User: The target is a DUF5615 family PIN-like protein from Planctomycetota.

Target sequence: MGMTLRYLLDENQRGVLWHVIQRHNARGIDPIDAVRVGDVPELPLGSDDATILRWAEREERILVTFDRSSMSQHLVEHQAAGNHCPGIFLVLSDSKPVNVVTFLVLAAYASESSEWRDWIKYVD

Starting antibody Fv, with heavy (HC) and light (LC) chains each numbered sequentially: VH: EVQLLESGGGLEQPGGSLRLSCVVSGFIEDIYEMNWVRQAPGKGLEWVAIIHIIGNYIYHADSVKGRFTISRDDSKNTLFLQMNNLRAEDTAVYYCTTDGVDEEQLDFAFWGQGTLVTVSS VL: DIVMTQSPLSLPVSPGEPASISCRSTQSLLNNGNIWLDWYLQKPGQSPQLLIYLVSNRYSGVPDRFSGSGSGTYFTLKISRVEAEDFGVYYCVQVLGAQSTFGQGTKLEIK

The two are predicted to dock like this:
Amino acid sequence: MGMTLRYLLDENQRGVLWHVIQRHNARGIDPIDAVRVGDVPELPLGSDDATILRWAEREERILVTFDRSSMSQHLVEHQAAGNHCPGIFLVLSDSKPVNVVTFLVLAAYASESSEWRDWIKYVD
Amino acid sequence: EVQLLESGGGLEQPGGSLRLSCVVSGFIEDIYEMNWVRQAPGKGLEWVAIIHIIGNYIYHADSVKGRFTISRDDSKNTLFLQMNNLRAEDTAVYYCTTDGVDEEQLDFAFWGQGTLVTVSS
Amino acid sequence: DIVMTQSPLSLPVSPGEPASISCRSTQSLLNNGNIWLDWYLQKPGQSPQLLIYLVSNRYSGVPDRFSGSGSGTYFTLKISRVEAEDFGVYYCVQVLGAQSTFGQGTKLEIK
């Protein structure tokens, strides 16, 4: 039996959502495992989407992204090369951070990683 | 801007009950934690209870556990403190206070003016 | 519970002089790169107001004569030169874990 879901956050929105996650985790109740592009040595700021997708697959982390314009195309290219993704959660630009983090917590503790494989979930 | 308005304080006898309310208005999307903090006359601040909105986690200070209950309505605009089996040591100004998360990570960022609870025989 | 202990409890100071207030926790307040310790000022007759969050960050509008520092379990608030509006009671608070706890308060008062 594996661990709860683990996340990788895209660099494009490193502000309020990250602060809410850190606050939630500091309370120590149902913490979620999240890291950001730019904070992981292998994924410095400016890492391309293909590199991010390969890293996320290897590390079994669901990609949480705020940029929907290019990621779908890069996922198609990733899959065409014979690769898979652990899942992508697309956060809409008008989403409330409280709702997003509530979803991340629920998914981490109430779902299995296999449910999200090669799947894009819009989170609003 | 978040605004907080407490009500429900007053004079009560030991063993009695009171219900405090806090109406929250303004930009409530920045709020993830709602608290009661009290201050006995001439004394320091004492945290009483919290609702953490993500996951709806509730905690009470040991000094009030089993006697006080924090709650909020489903609209998330009103916070309550049900105070039962009151004691003289519960005499205090009760503050409603919330966090604020935006570009800064702020805890106990917004405070009401407080409502006085007096417990005396 | 994480117990927060402030020292001194009363600090008489003349305007223009520096002031230093310490705060000690019974356990580390570090969690994933942040140290969850804040400082508040309560002026007479007012609600508390935020001064410093996460050890050393001044809240908007707080003068730069206020500075916070510390790590692990020991924290310090310094006022480089006390002004008339600085008198009141200062509280540290830990905001880590399921519950928050305040220090006892340090009354900064005119010598």

All structures and outcomes here are computational predictions, not measurements.

What does HC Y32→L + HC E103→Q + HC Q105→L + LC G97→R do?

Expert: HC Y32 rests against target V20, P97 and V98, HC Q105 meets target H19, and HC E103 grazes target V16 and H19. The LC G97 backbone hydrogen-bonds to target A26 and R27. The mutant shows a large predicted loss, so the start remains the baseline. No reliable complex emerges, and no single substitution can be blamed.

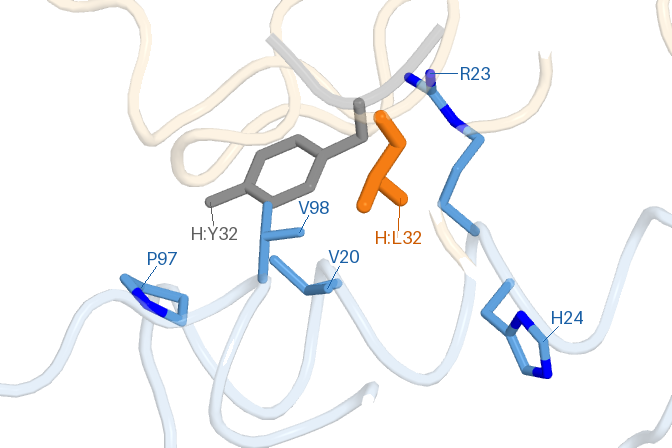
HC Y32→L near target V20, R23, H24, P97 and V98, with the old side chain gray, the new orange and the target blue. Each close-up shows one of several predicted models, with close polar atoms joined by dashes; the text goes by what most predictions agree on, which may be fewer bonds.

User: What about HC H52→R + HC I53→L + HC N56→D + HC D102→S?

Expert: HC H52 contacts target H24. HC I53 skims target V98, HC D102 skims target V16 and H19, and HC N56 has no consistent partner. A large predicted loss follows, with the antibody's placement uncertain. Arginine near target R27 might be repelled, but it is not tested alone.

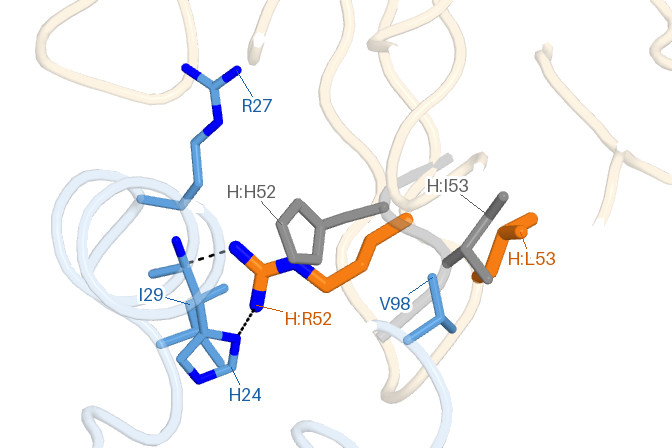
HC H52→R + HC I53→L beside target H24, R27, I29 and V98.

User: And HC E33→Q + LC W36→Q + LC L96→F + LC G97→D?

Expert: HC E33 forms salt bridges with target R23 and R27. LC W36 lies against target Q22, R23 and A26, LC L96 touches target A26, and LC G97 makes its backbone bonds. The predicted loss is large, leaving no dependable arrangement. Losing the charge, the aromatic surface or glycine's flexibility could each contribute.

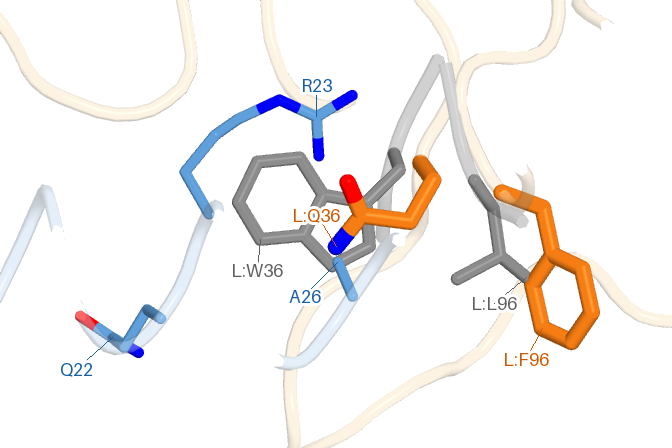
LC W36→Q + LC L96→F, overlaid on the baseline pose, with target Q22, R23 and A26.

User: How does LC N31→F fare?

Expert: LC N31, in CDR-L1, only brushes target N25 and A26. This substitution brings a large predicted gain and becomes the baseline. Phenylalanine settles against both helix residues, probably covering surface that the small, polar asparagine leaves exposed. Elsewhere, HC H52 and LC A98 pick up target I29, while HC I54 loses target V98.

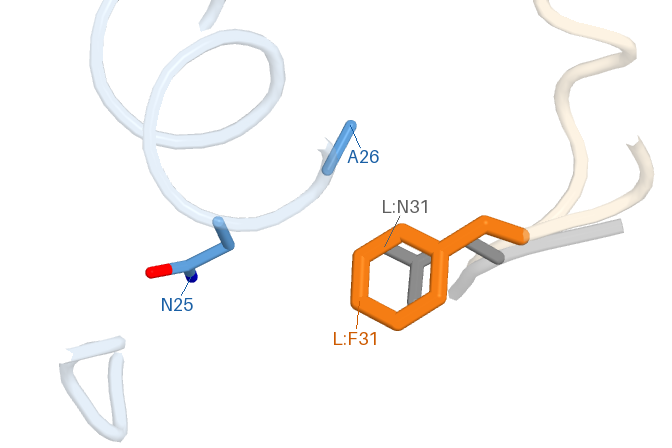
LC N31→F beside target N25 and A26.

User: What happens with HC E33→K?

Expert: This CDR-H1 glutamate pairs with target R23 and R27. Reversing its charge causes a large predicted loss. No trustworthy pose results, but lysine likely replaces attraction to those arginines with repulsion.

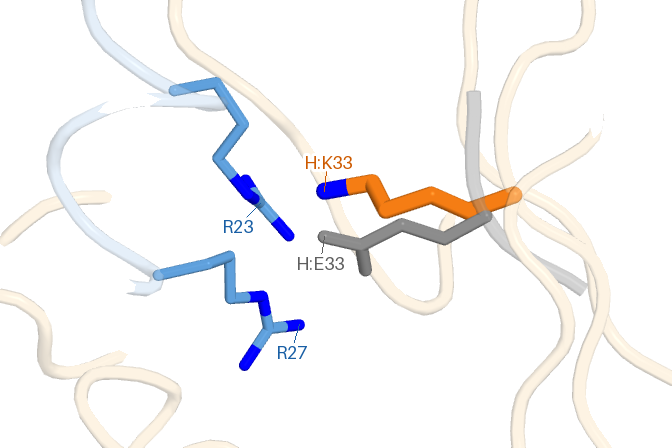
HC E33→K, overlaid on the baseline pose, with target R23 and R27.

User: What about HC Y57→L + HC E103→K + LC G97→Q + LC A98→F?

Expert: HC Y57 contacts target I29 and hydrogen-bonds to target D30, while HC E103 grazes target V16. The LC G97 and A98 backbones bond to target A26 and R27, and LC A98 also touches target I29. The result is a large predicted loss without a credible complex. Every mutant replacing LC G97 so far fares badly, hinting that this CDR-L3 stretch has little room, though other substitutions always accompany it.

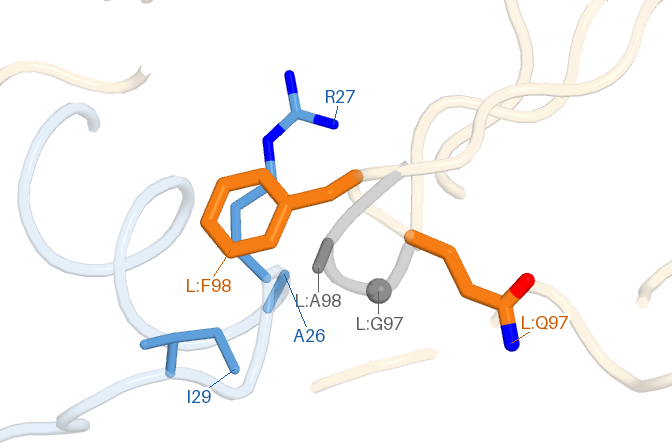
LC A98→F + LC G97→Q near target A26, R27 and I29.

User: And HC I54→D + HC Y57→N?

Expert: In CDR-H2, HC I54 sits against target H24 and V101, and HC Y57 against target I29 and D30. The pair produces a large predicted loss and an unresolved pose. Small polar side chains probably suit these partly hydrophobic surfaces poorly.

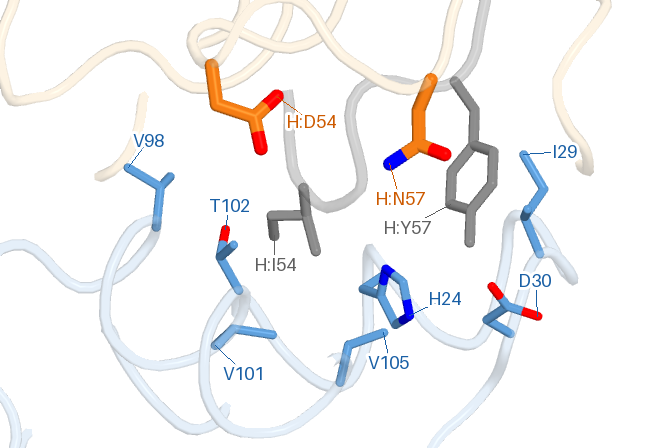
HC I54→D + HC Y57→N, overlaid on the baseline pose, with target residues including H24, I29, D30 and V101.

User: What does HC E29→R + HC H52→Y + HC V101→W + LC Q99→Y do?

Expert: HC E29 contacts target K96, HC H52 target R27 and I29, and HC V101 target V16 and V20. LC Q99 just reaches target R27. This is a predicted loss. Both tyrosines preserve the old contacts and HC I53 gains target V98, but HC R29 hardly touches target K96 and HC W101 loses target V20. Charge repulsion or tryptophan's bulk may be responsible.

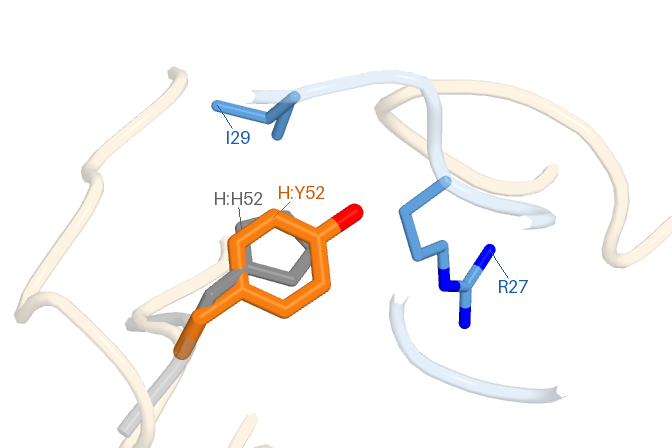
HC H52→Y beside target R27 and I29.

User: How about HC I54→V + LC V95→K?

Expert: HC I54 touches target H24 and V101. LC V95 leans on target R23, and its backbone bonds to target R27. A predicted gain makes this mutant the baseline. HC V54 keeps the same partners, while LC K95 keeps the backbone bond and now lies along target R27. HC I53 gains target V98, and the LC Q99 backbone bonds to target R27. A closer fit around that arginine may help, but neither substitution is isolated.

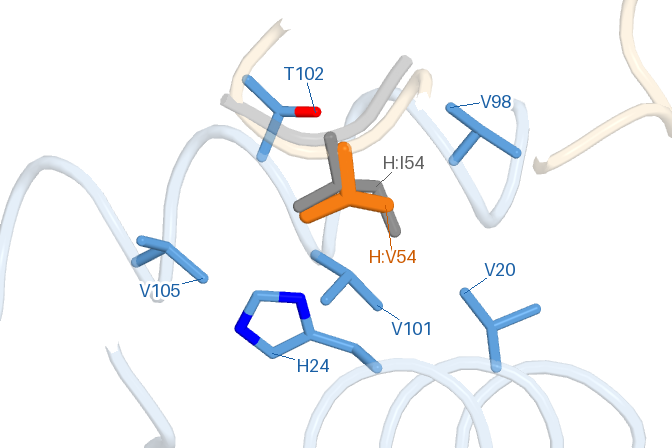
HC I54→V among target V20, H24, V98, V101, T102 and V105.

User: And HC H52→I + HC G55→L?

Expert: HC H52 contacts target R27 and I29, and HC G55 skims target T102. The prediction is essentially unchanged, so the baseline stays. HC L55 reaches target T102, V105 and L106, but HC I52 and LC A98 lose target I29, and HC Y32 loses a hydrogen bond to target R23. These effects may cancel.

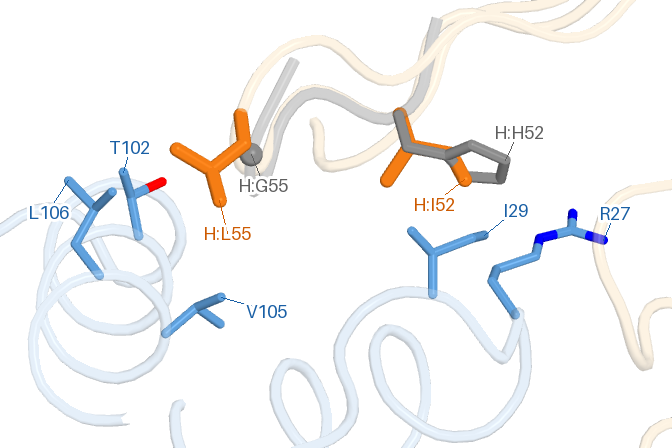
HC H52→I + HC G55→L with target R27, I29, T102, V105 and L106.

User: What happens with HC D107→G?

Expert: HC D107, in CDR-H3, forms a salt bridge with target R23. Removing it gives a large predicted loss. Glycine makes no lasting contact, and HC Y32 trades its hydrogen bond to target R23 for contact with target V20. The aspartate probably holds that arginine in place, and glycine may also loosen the loop.

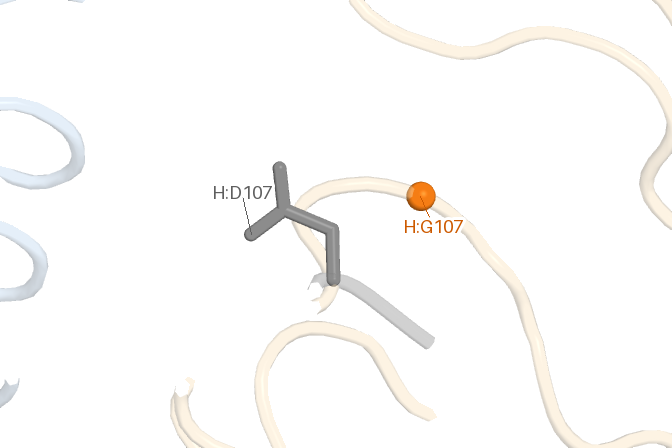
HC D107→G, with the baseline overlaid on the new pose and no target residue near enough to draw.

User: What about HC E33→D + HC E103→F + LC N32→V + LC K95→Q?

Expert: HC E33 and LC K95 both engage target R27. HC E103 grazes target V16, and LC N32 target Q22. The mutant comes out as a predicted loss. HC D33 bridges target R23 and R27, LC Q95 bonds to target R23 instead, and the new hydrophobic residues remain peripheral. HC D30 gains target P97, but HC H52 loses target I29 and LC Q99 its bond to target R27. Keeping the acid apparently cannot offset the other changes.

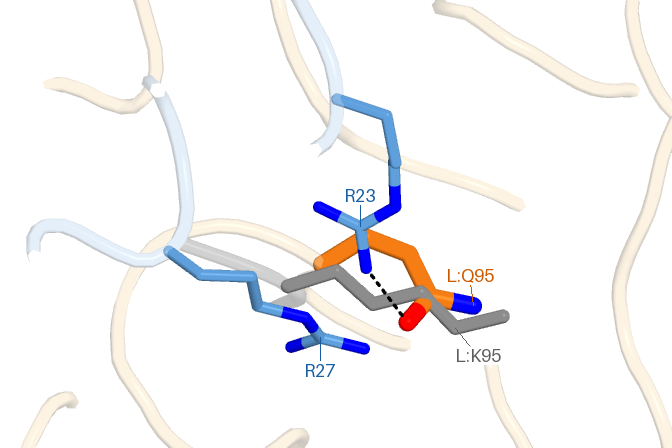
LC K95→Q beside target R23 and R27.

User: How does HC I53→L + HC L106→P + LC Q99→T + LC S100→T fare?

Expert: HC I53 touches target V98, HC L106 has no regular partner, and LC Q99 and S100 hydrogen-bond to target R27. Here there is a predicted gain, carried forward as the baseline. Those contacts persist, and HC P106 brushes target H19. The HC G55 backbone gains a bond to target T102, while packing is lost between HC Y57 and target D30, and between HC V101 and target V20. The contacts do not clearly explain the gain, though proline might stiffen CDR-H3.

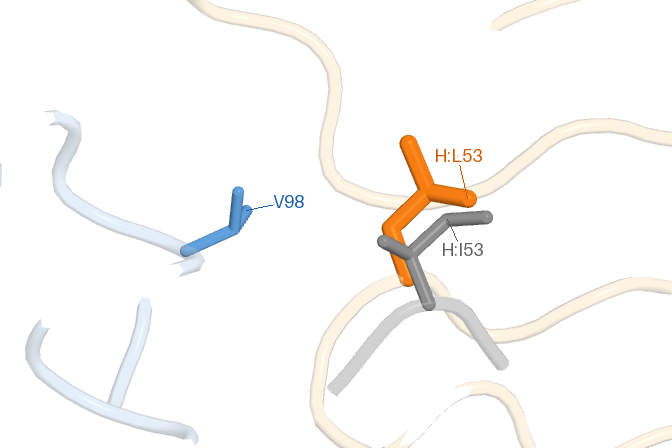
HC I53→L beside target V98.

User: And HC E29→Q + HC Y57→N + LC K95→W + LC L96→Y?

Expert: HC E29 skims target K96 and P97, and HC Y57 covers target I29 and bonds to target D30. LC K95 bonds to target R27, and LC L96 touches target A26. A predicted loss leaves the baseline in place. LC W95 engages target R23 and R27, LC Y96 keeps target A26, and HC Y32 gains target V20. However, HC Q29 disengages, and HC N57 only grazes target I29. Losing the HC tyrosine may outweigh the added packing.

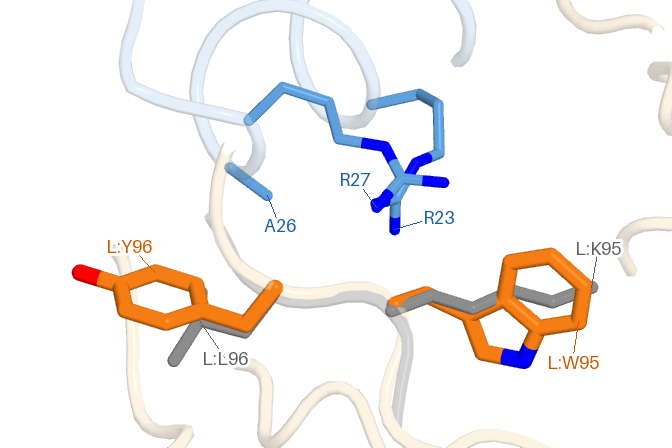
LC K95→W + LC L96→Y with target R23, A26 and R27.

User: Which design is best overall?

Expert: It carries HC I53→L + HC I54→V + HC L106→P + LC N31→F + LC V95→K + LC Q99→T + LC S100→T, a large predicted gain over the start, with a confidently modelled interface.

Final sequences: VH: EVQLLESGGGLEQPGGSLRLSCVVSGFIEDIYEMNWVRQAPGKGLEWVAIIHLVGNYIYHADSVKGRFTISRDDSKNTLFLQMNNLRAEDTAVYYCTTDGVDEEQPDFAFWGQGTLVTVSS VL: DIVMTQSPLSLPVSPGEPASISCRSTQSLLFNGNIWLDWYLQKPGQSPQLLIYLVSNRYSGVPDRFSGSGSGTYFTLKISRVEAEDFGVYYCVQKLGATTTFGQGTKLEIK

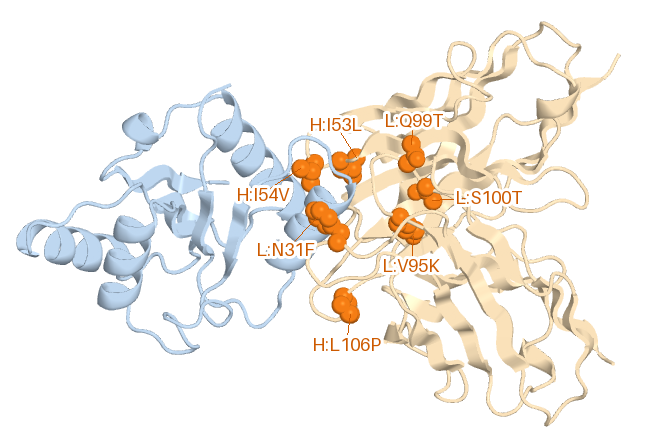
The final complex, with the target pale blue, the antibody pale orange and the substituted side chains as orange spheres.

User: What does this target want from a binder?

Expert: The predictions favor acids at HC 33 and HC 107, near target R27 and R23, and phenylalanine at LC 31 against target N25 and A26. Single substitutions support these choices, although HC D107 is not among the final model's main contacts.

With less certainty, they favor hydrophobic residues at HC 53 and HC 54 against target V98 and V101, tyrosine at HC 57 by target I29 and D30, and tryptophan at LC 36 along the target helix. Small residues at LC 97 and LC 98 appear to suit CDR-L3's backbone bonding to target A26 and R27.

They disfavor reversing or removing those acids, and probably also crowding LC 97 and LC 98 or putting small polar residues at HC 54 and HC 57.